# Side-chain changes in an antibody Fv against thioredoxin-dependent peroxiredoxin

Target, thioredoxin-dependent peroxiredoxin: MPLAVGDLAPDFVLPAHDGSQVRLSDLRGQRVILWFYPEAMSPGCTQQACGFRDSIEALAAEDLTVLGISRDKVERLTRFAERDAIPFPLLSDEDLQVHLAYDTFGEKQLYGKTVQGVRRTTLVVDAEGRIEHAFYNTKAKNHVEMLRKRLGF

Starting Fv (heavy chain H: and light chain L:, each numbered sequentially): VH: EVQLVESGGGLVQPGRSLRLSCTASGFTFSDSAMDWVRQAPGKGLEWVAEIRSKMNDYHTEYAESVKGRFTISRDDSKSIVYLQMNSLRTEDTALYYCTRMPQLFFIPGNKDYMPVWGKGTTVTVSS VL: DIQMTQSPSSVSASVGDRVTITCRASQSIIFGLNWYQQKPGKAPKLLIYKANRLLSGVPSRFSGSGSGTDFTLTISSLQPEDFASYFCQQYLGRPRTFGGGTKVEME

The two are predicted to dock like this:
Amino acid sequence: MPLAVGDLAPDFVLPAHDGSQVRLSDLRGQRVILWFYPEAMSPGCTQQACGFRDSIEALAAEDLTVLGISRDKVERLTRFAERDAIPFPLLSDEDLQVHLAYDTFGEKQLYGKTVQGVRRTTLVVDAEGRIEHAFYNTKAKNHVEMLRKRLGF
Amino acid sequence: EVQLVESGGGLVQPGRSLRLSCTASGFTFSDSAMDWVRQAPGKGLEWVAEIRSKMNDYHTEYAESVKGRFTISRDDSKSIVYLQMNSLRTEDTALYYCTRMPQLFFIPGNKDYMPVWGKGTTVTVSS
Amino acid sequence: DIQMTQSPSSVSASVGDRVTITCRASQSIIFGLNWYQQKPGKAPKLLIYKANRLLSGVPSRFSGSGSGTDFTLTISSLQPEDFASYFCQQYLGRPRTFGGGTKVEME
């Protein structure tokens, strides 16, 4: 079931591409963008990641922390971050437990057929840990432009 | 309250071995990557080695200057990180710090995300 | 490895002087840069994270600027307690790497 605005964001701890671990509840006091994407280094996911990278100063000015979440292994996330100079954590959810808690994996439409997969999703979690915005089934193209417009910066 | 305490330094001859220990307290040690950084007298800081958490399969990395001679390890039940230093050379003479290094998602004021440094333990390699 | 080139290696200055220290990374590290202060016999102390964010409790005379490859630490009016060594450190890539350091000495 998709998360709604005002819901408490499910807590998690995941390994990051830099060898650290990130716990969502430790980020209380700042706003957090949770960016769920299908696959590291694919063209669409690269567009989104580079969009966040290129806007990182504007995001920082709004006290927004970006976390990318995919099912890729940490090793592949390291290569993604190195290749594209990604300046924010890429988190590995190999067993999909966080994806399932956020309803970002399951049935989706692809070329008119129902398949199982990652739903490209961007959530904004407020400083108290509640969903501020929820954008399920987003497009990769112009994603960060759309997000900035909806957040008003 | 968050502390790292190094021990095991000393004076040794070239070619000998030492084992450094670092005892951690005040944070969840098993969740953290741990590093050794050294500082030769009057010189800058040089990263030496890192060992990642259990979640990251205890992955290790080494500076080229120590690869094959030094081994980093950890005991999560005791909250200790070790540096086994073999085939020591005079250029290994330094103050050795145990550290918890900064992360990309650093959160000011959260002690579990703050960089942490010990006071260091001195290793002198001299004939 | 990402190389960090720090300059100058030392500076002689008087209380009240403006001191500027620079670091250049061999490739873009975006904002992944810390500045540390180290006094003799002490461990490094974090001053600035994410290139320009001042840690709570650090005096406002310290500031950081820059992004990408070129970064600057500025002490706007040097105080007696600021005579120390300063290091930059990148933390975007692995391994984390340090600049060579800058010793700030009394003239």
């Amino acid at each position: 079931m998709p998360l709604a605005v005002g819901d408490l964001a499910p807590d998690f701890v995941l390994p990051a591409h830099d060898g650290s671990q990130v716990r969502l509840s430790d980020l209380r006091g700042q706003r957090v963008i949770l960016w769920f994407y299908p696959e590291a280094m694919s063209p669409g996911c690269t567009q989104q990641a580079c969009g966040f990278r290129d806007s990182i100063e504007a995001l920082a000015a709004e006290d927004l922390t970006v976390l990318g979440i995919s099912r890729d292994k940490v090793e592949r996330l390291t290569r993604f971050a190195e290749r594209d100079a990604i300046p924010f954590p890429l988190l590995s959810d190999e067993d999909l437990q966080v994806h399932l808690a956020y309803d970002t994996f399951g049935e989706k439409q692809l070329y008119g057929k129902t398949v199982q997969g990652v739903r490209r999703t961007t959530l904004v979690v407020d400083a108290e840990g509640r969903i501020e915005h929820a954008f399920y089934n987003t497009k990769a193209k112009n994603h960060v432009e759309m997000l900035r417009k909806r957040l008003g910066f | 309250e968050v502390q790292l305490v190094e021990s095991g330094g000393g004076l040794v001859q070239p070619g000998r071995s030492l084992r450094l220990s670092c005892t951690a307290s005040g944070f969840t040690f098993s969740d953290s990557a741990m590093d050794w950084v050294r500082q030769a007298p009057g010189k800058g800081l040089e990263w030496v080695a890192e060992i990642r958490s259990k979640m990251n399969d205890y992955h290790t990395e080494y500076a080229e200057s120590v690869k094959g001679r030094f081994t980093i390890s950890r005991d999560d039940s005791k909250s200790i990180v070790y540096l086994q230093m073999n085939s020591l050379r005079t250029e290994d003479t330094a103050l050795y710090y145990c550290t918890r290094m900064p992360q990309l998602f650093f959160i000011p004021g959260n002690k579990d995300y703050m960089p942490v440094w010990g006071k260091g333990t001195t290793v002198t390699v001299s004939s | 490895d990402i190389q960090m080139t720090q300059s100058p290696s030392s500076v002689s200055a008087s209380v009240g002087d403006r001191v500027t220290i620079t670091c250049r990374a061999s490739q873009s590290i975006i904002f992944g840069l810390n500045w540390y202060q180290q006094k003799p016999g002490k461990a490094p102390k974090l001053l600035i994270y994410k290139a320009n964010r001042l840690l709570s409790g650090v005096p406002s005379r310290f500031s950081g600027s820059g992004s990408g490859t070129d970064f600057t630490l500025t002490i706007s009016s040097l105080q007696p307690e600021d005579f120390a060594s300063y290091f930059c450190q990148q933390y975007l890539g692995r391994p984390r790497t340090f600049g060579g350091g800058t010793k700030v000495e009394m003239e």

Every structure and every effect on binding described here was computed by a prediction model rather than measured.

## Round 1: H:Phe105→Tyr/H:Tyr113→Asn

H:Phe105→Tyr/H:Tyr113→Asn left the Fv a weaker predicted binder. H:Phe105 had rested on target Val22 and Pro89, and H:Tyr113 had hydrogen-bonded to target Asp26. The variant could not be placed reliably, so neither change could be singled out, and the starting design stayed.

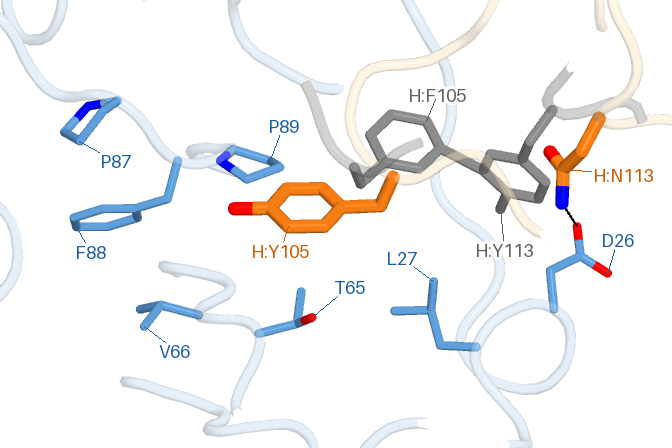
H:Phe105→Tyr/H:Tyr113→Asn near target Asp26, Leu27 and Pro89, with old side chains gray, new ones orange and target residues blue. Only one of the repeated predictions is pictured each time, with dashes for its possible hydrogen bonds; some don't hold up in repeat predictions, and the text doesn't count them.

## Round 2: H:Arg52→Asn

Per the model, H:Arg52→Asn impaired recognition of the target, and it was dropped. This CDR-H2 arginine had lain against target Gly19. With no dependable pose for the variant, contacts could not explain the loss.

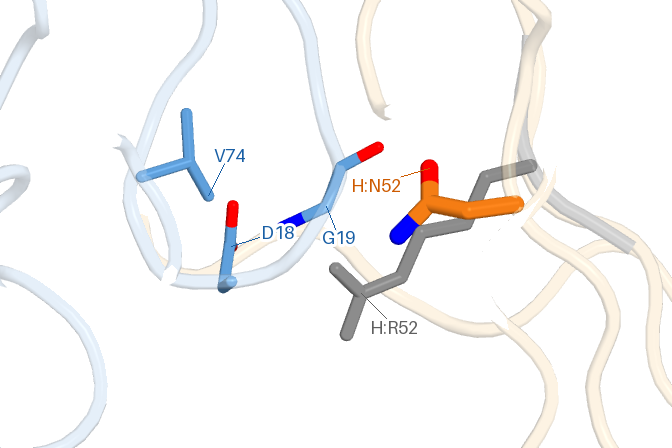
H:Arg52→Asn beside target Asp18, Gly19 and Val74.

## Round 3: H:Asp31→Gly/H:Arg52→Gln

The computed verdict on H:Asp31→Gly/H:Arg52→Gln was destabilizing for binding. H:Asp31, in CDR-H1, had touched target Gln21, so both changes replaced contacting side chains. The new binding geometry was uncertain, and neither change was kept.

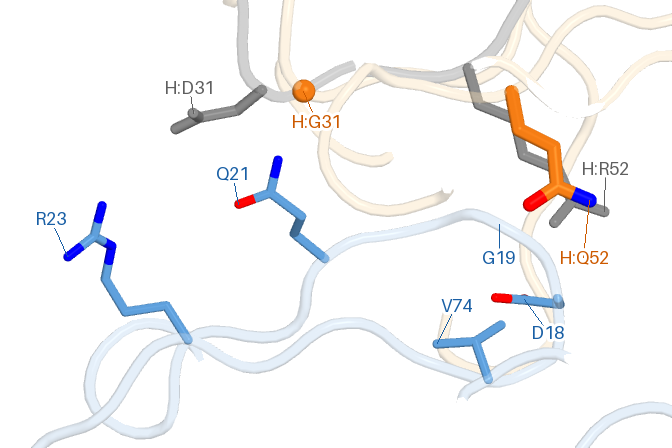
H:Asp31→Gly/H:Arg52→Gln near target Gly19, Gln21 and Arg23.

## Round 4: H:Arg52→Gly

The H:Arg52→Gly variant, again built from the starting design, was predicted to be the weaker binder and was discarded. Glycine removed the side chain that had met target Gly19, and again no trustworthy pose emerged. The starting interface seemed to depend on this arginine.

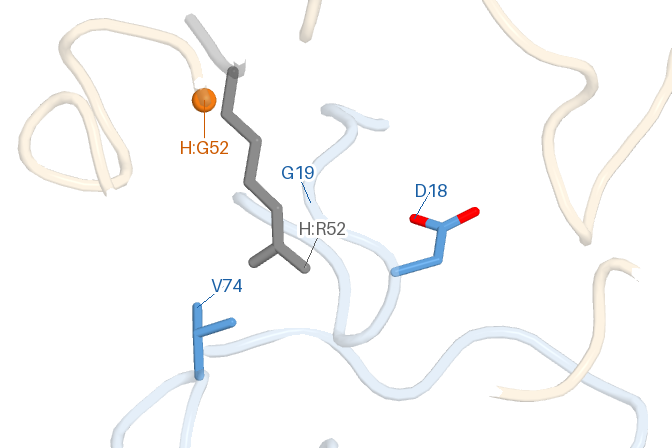
H:Arg52→Gly beside target Asp18, Gly19 and Val74.

## Round 5: L:Phe31→Ile

Swapped into the starting design, L:Phe31→Ile boosted predicted binding and was carried forward. Both side chains at this CDR-L1 position lay against Ile56 and Glu57 on a target helix. The unchanged contacts did not explain the gain, though the smaller, branched side chain may have fitted more comfortably.

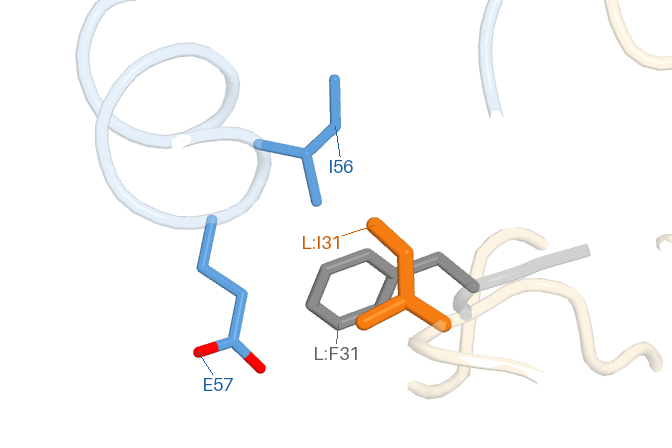
L:Phe31→Ile beside target Ile56 and Glu57.

## Round 6: H:Asn56→Phe/L:Ile30→Phe

With H:Asn56→Phe/L:Ile30→Phe, the complex was expected to be far more stable, and this became the best design so far. In CDR-H2, H:Asn56 had hydrogen-bonded to the backbone of target Gly19, whereas the phenylalanine spread across target His17, Gly19 and Val74. In CDR-L1, L:Phe30 kept the isoleucine's contacts with target Arg53 and Pro87 and also reached Ile56.

Nearby, H:Arg52 gained a hydrogen bond to the target's His17 backbone, while H:Ser53 lost one to target Gln21. Both rings plausibly buried more surface, but this round could not divide the credit.

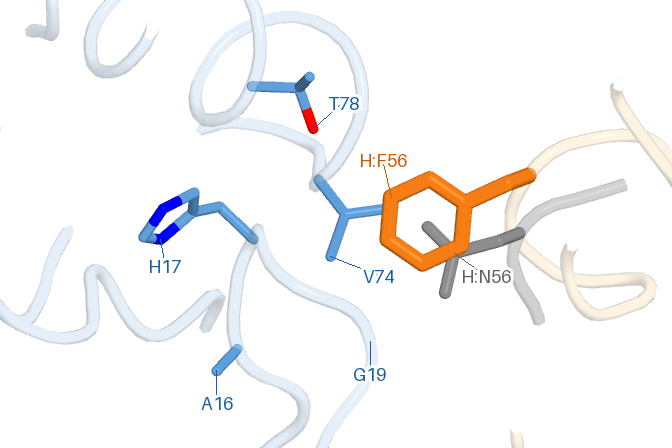
H:Asn56→Phe near target His17, Gly19 and Val74, with the old binder laid onto the new pose.

## Round 7: H:Gln103→Gly/L:Phe30→Tyr

H:Gln103→Gly/L:Phe30→Tyr left an about equally good binder in the prediction, and the pair was not adopted. In CDR-H3, glycine gave up the glutamine's packing against target Asp18 and Ser20, only grazing Asp18. L:Tyr30 hydrogen-bonded to target Arg53 but lost touch with Pro87. Either both changes mattered little or their effects cancelled.

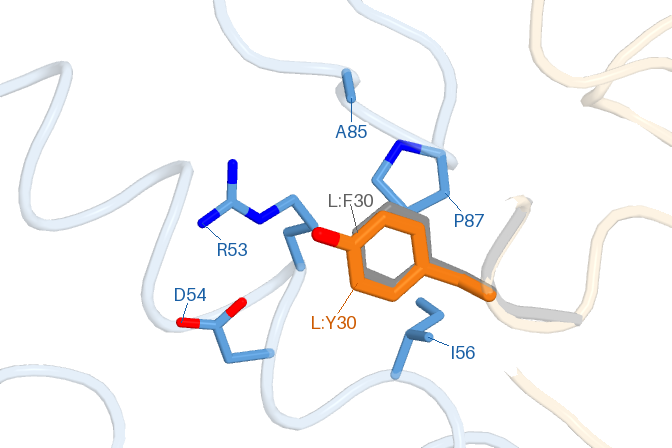
L:Phe30→Tyr near target Arg53, Ile56 and Pro87.

## Round 8: H:Phe56→Tyr/L:Arg53→Tyr

According to the model, H:Phe56→Tyr/L:Arg53→Tyr impaired recognition, so both changes were set aside. H:Tyr56 hydrogen-bonded to the backbone of target Ala16 but no longer lay against His17. In CDR-L2, L:Tyr53 preserved a hydrogen bond to the target's Ala60 backbone but, being uncharged, could not keep the arginine's salt bridge with target Asp63. That loss or the cost of burying a hydroxyl could have been responsible.

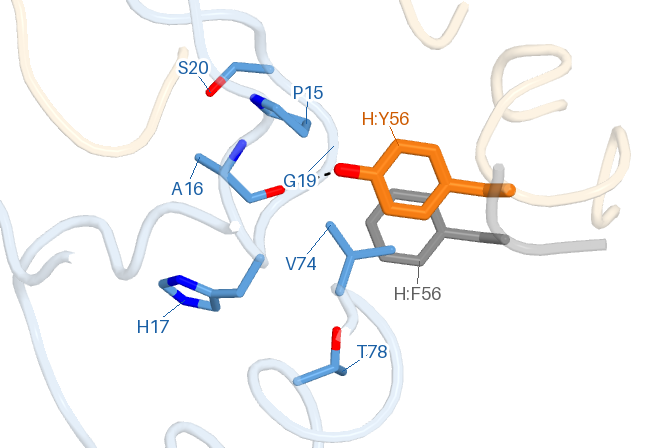
H:Phe56→Tyr near target Ala16, His17, Gly19 and Val74.

## Round 9: H:Phe56→Asn

H:Phe56→Asn was computed to be strongly destabilizing for binding, and the phenylalanine stayed. Asparagine merely brushed the target patch around Gly19 and Val74 that the ring had covered. Because L:Phe30 remained, this reversal isolated H:Phe56 as a major contributor, probably through nonpolar packing.

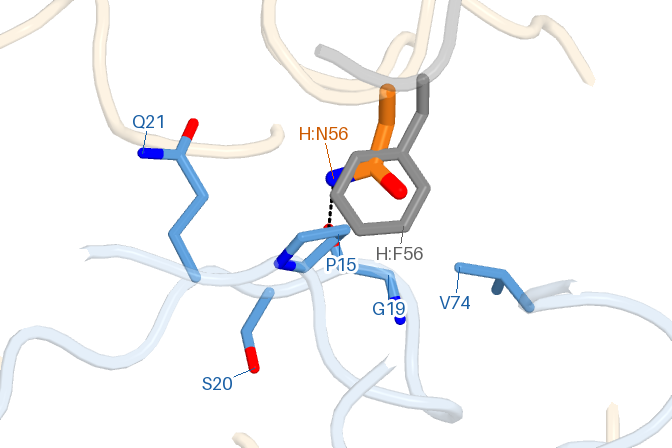
H:Phe56→Asn near target Pro15, Gly19 and Val74, with the old binder laid onto the new pose.

## Round 10: H:Phe105→Val

The H:Phe105→Val variant, built from the best design so far, was the stronger predicted binder and replaced it. The CDR-H3 phenylalanine had touched target Val22, Leu27, Thr65, Leu67 and Pro89. Valine held only Pro89 in this structure, but neighboring H:Leu104 gained contact with target Phe88 and Pro89. A smaller side chain may have let the loop settle more favorably, even while touching less itself.

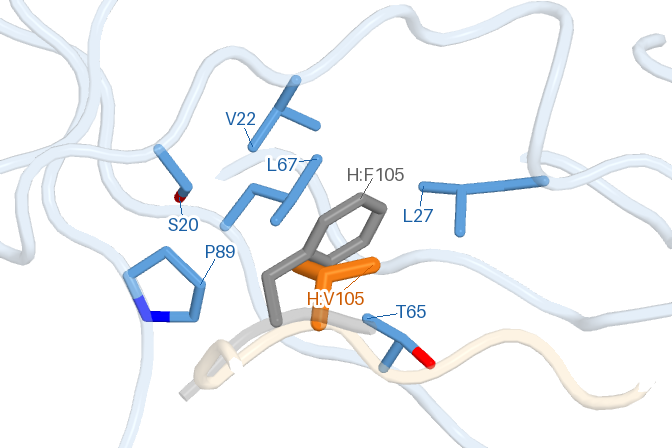
H:Phe105→Val near target Val22, Leu27, Leu67 and Pro89.

## Round 11: L:Phe30→Tyr/L:Gly32→Ile

Introduced into the best design so far, L:Phe30→Tyr/L:Gly32→Ile strengthened modelled binding, and both changes were kept. Tyrosine again traded contact with target Pro87 for a hydrogen bond to target Arg53. This time L:Ile32 covered Pro87, where glycine had made no lasting contact, and L:Leu92 reached target Ala85. Comparison with round 7 hinted that the added hydrophobic side chain helped, although it was not tested alone.

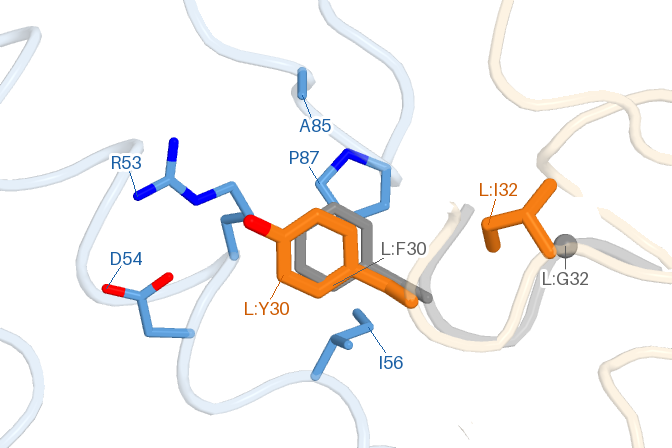
L:Phe30→Tyr/L:Gly32→Ile near target Arg53, Ala85 and Pro87.

## Round 12: L:Tyr30→Lys

Once the binder acquired L:Tyr30→Lys, the complex was predicted to be far less stable, so tyrosine was retained. The Fv took a different pose, in which the lysine met target Ala61 and formed a salt bridge with Glu62, abandoning target Arg53 and Ile56. A positive charge probably suited the neighborhood of that arginine poorly, and the ring's packing was lost too.

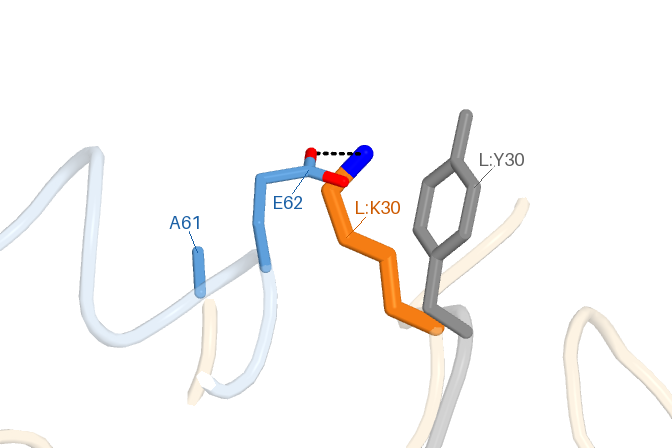
L:Tyr30→Lys with target Ala61 and Glu62, the old binder laid onto the new pose.

## Round 13: H:Arg52→Asn

H:Arg52→Asn left predicted binding about as strong as before and was not carried forward. Asparagine replaced the arginine's packing against target Gly19 with a hydrogen bond to its backbone. The same change had hurt in round 2, so the improved interface had perhaps become less reliant on this position.

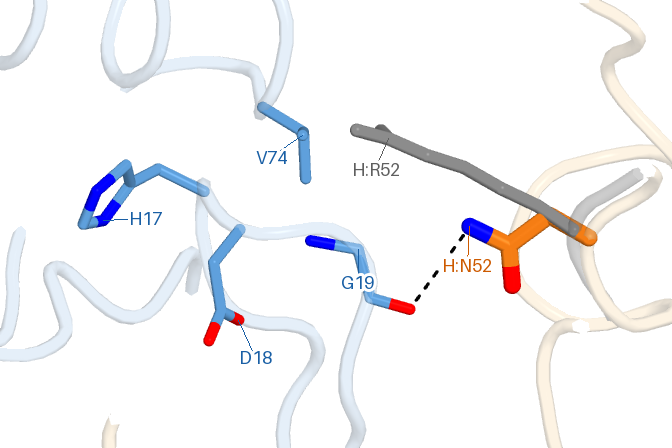
H:Arg52→Asn beside target His17, Asp18 and Gly19.

## Round 14: H:Asp31→Asn

Per the model, H:Asp31→Asn left recognition essentially intact, and aspartate stayed. Both residues rested against target Gln21, although several CDR-H2 contacts rearranged. Since the two side chains are similar in shape, the negative charge appeared dispensable.

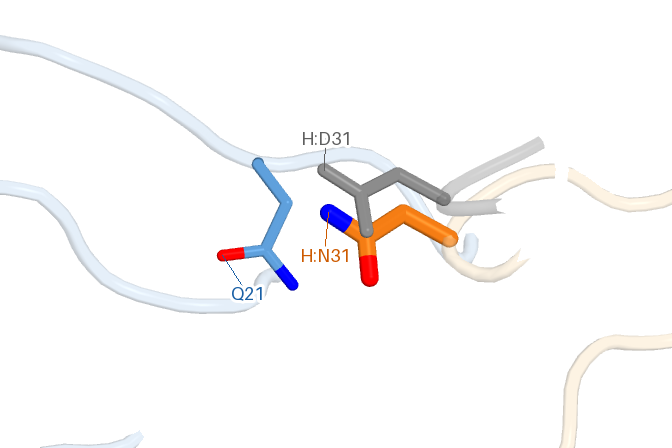
H:Asp31→Asn beside target Gln21, with the old binder laid onto the new pose.

## Round 15: H:Tyr113→Asp

The predicted effect of H:Tyr113→Asp was destabilizing, and it was rejected. This CDR-H3 tyrosine had leaned on target Asp26 and hydrogen-bonded both to it and to the target's Arg23 backbone. Aspartate made no persistent contact, probably because it was too short and shared the charge of Asp26.

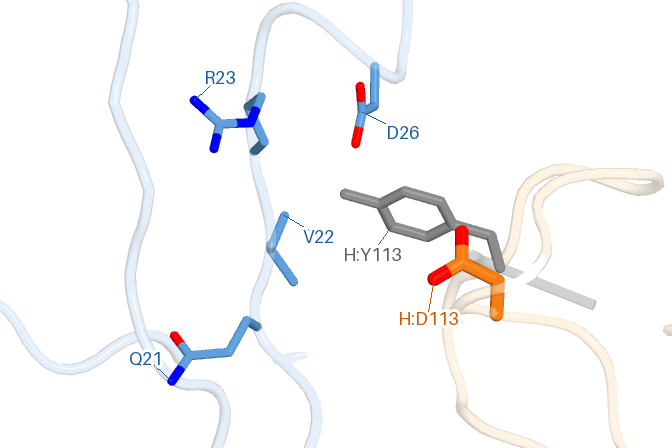
H:Tyr113→Asp near target Val22, Arg23 and Asp26.

## Round 16: H:Gln103→Gly

Built from the best design so far, the H:Gln103→Gly variant was predicted to bind neither clearly more strongly nor more weakly, and it was not adopted. Glutamine had touched target Ser20, whereas glycine only skimmed Asp18. As round 7 had hinted, this side chain seemed to contribute little.

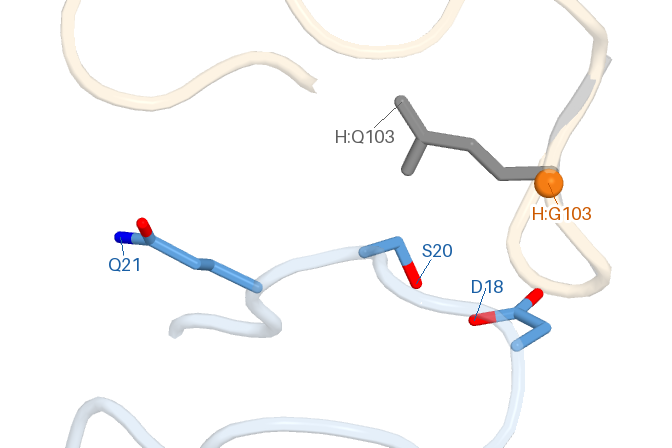
H:Gln103→Gly near target Asp18, Ser20 and Gln21.

## What the predictions favored

The best design overall came from round 11: VH: EVQLVESGGGLVQPGRSLRLSCTASGFTFSDSAMDWVRQAPGKGLEWVAEIRSKMFDYHTEYAESVKGRFTISRDDSKSIVYLQMNSLRTEDTALYYCTRMPQLVFIPGNKDYMPVWGKGTTVTVSS VL: DIQMTQSPSSVSASVGDRVTITCRASQSIYIILNWYQQKPGKAPKLLIYKANRLLSGVPSRFSGSGSGTDFTLTISSLQPEDFASYFCQQYLGRPRTFGGGTKVEME

It carried H:Asn56→Phe/H:Phe105→Val/L:Ile30→Tyr/L:Phe31→Ile/L:Gly32→Ile and was predicted to bind far better than the start, with a confidently modelled interface.

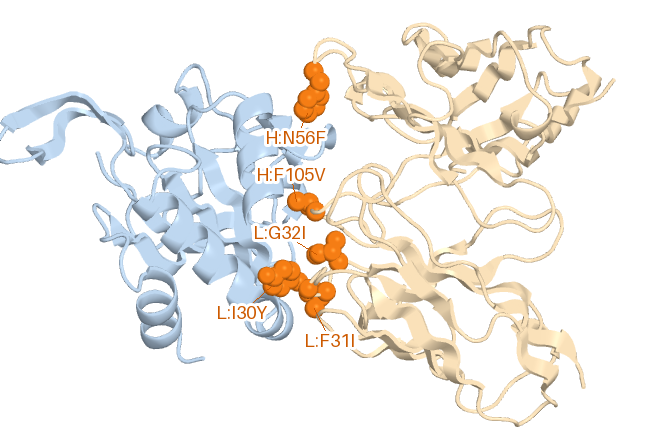
The whole final complex, with the target pale blue, the binder pale orange and side chains that differ from the start as orange spheres.

On the heavy chain, the predictions most clearly favored H:Phe56, a nonpolar ring over target Gly19 and Val74. They also preferred a compact hydrophobic residue, H:Val105, at target Pro89, and a long hydrogen-bond donor, H:Tyr113, at target Asp26. On the light chain, they favored an aromatic residue at L:30 against target Arg53 and Ile56, with branched aliphatic residues at L:31 and, less certainly, L:32. The salt bridge from L:Arg53 to target Asp63 may also have been worth keeping.

The improved interface tolerated the substitutions tried at H:31, H:52 and H:103 without benefiting from them. The choices to avoid, according to the predictions, were a small polar residue at H:56, a bulky ring at H:105, a short acidic residue at H:113 and a positive charge at L:30.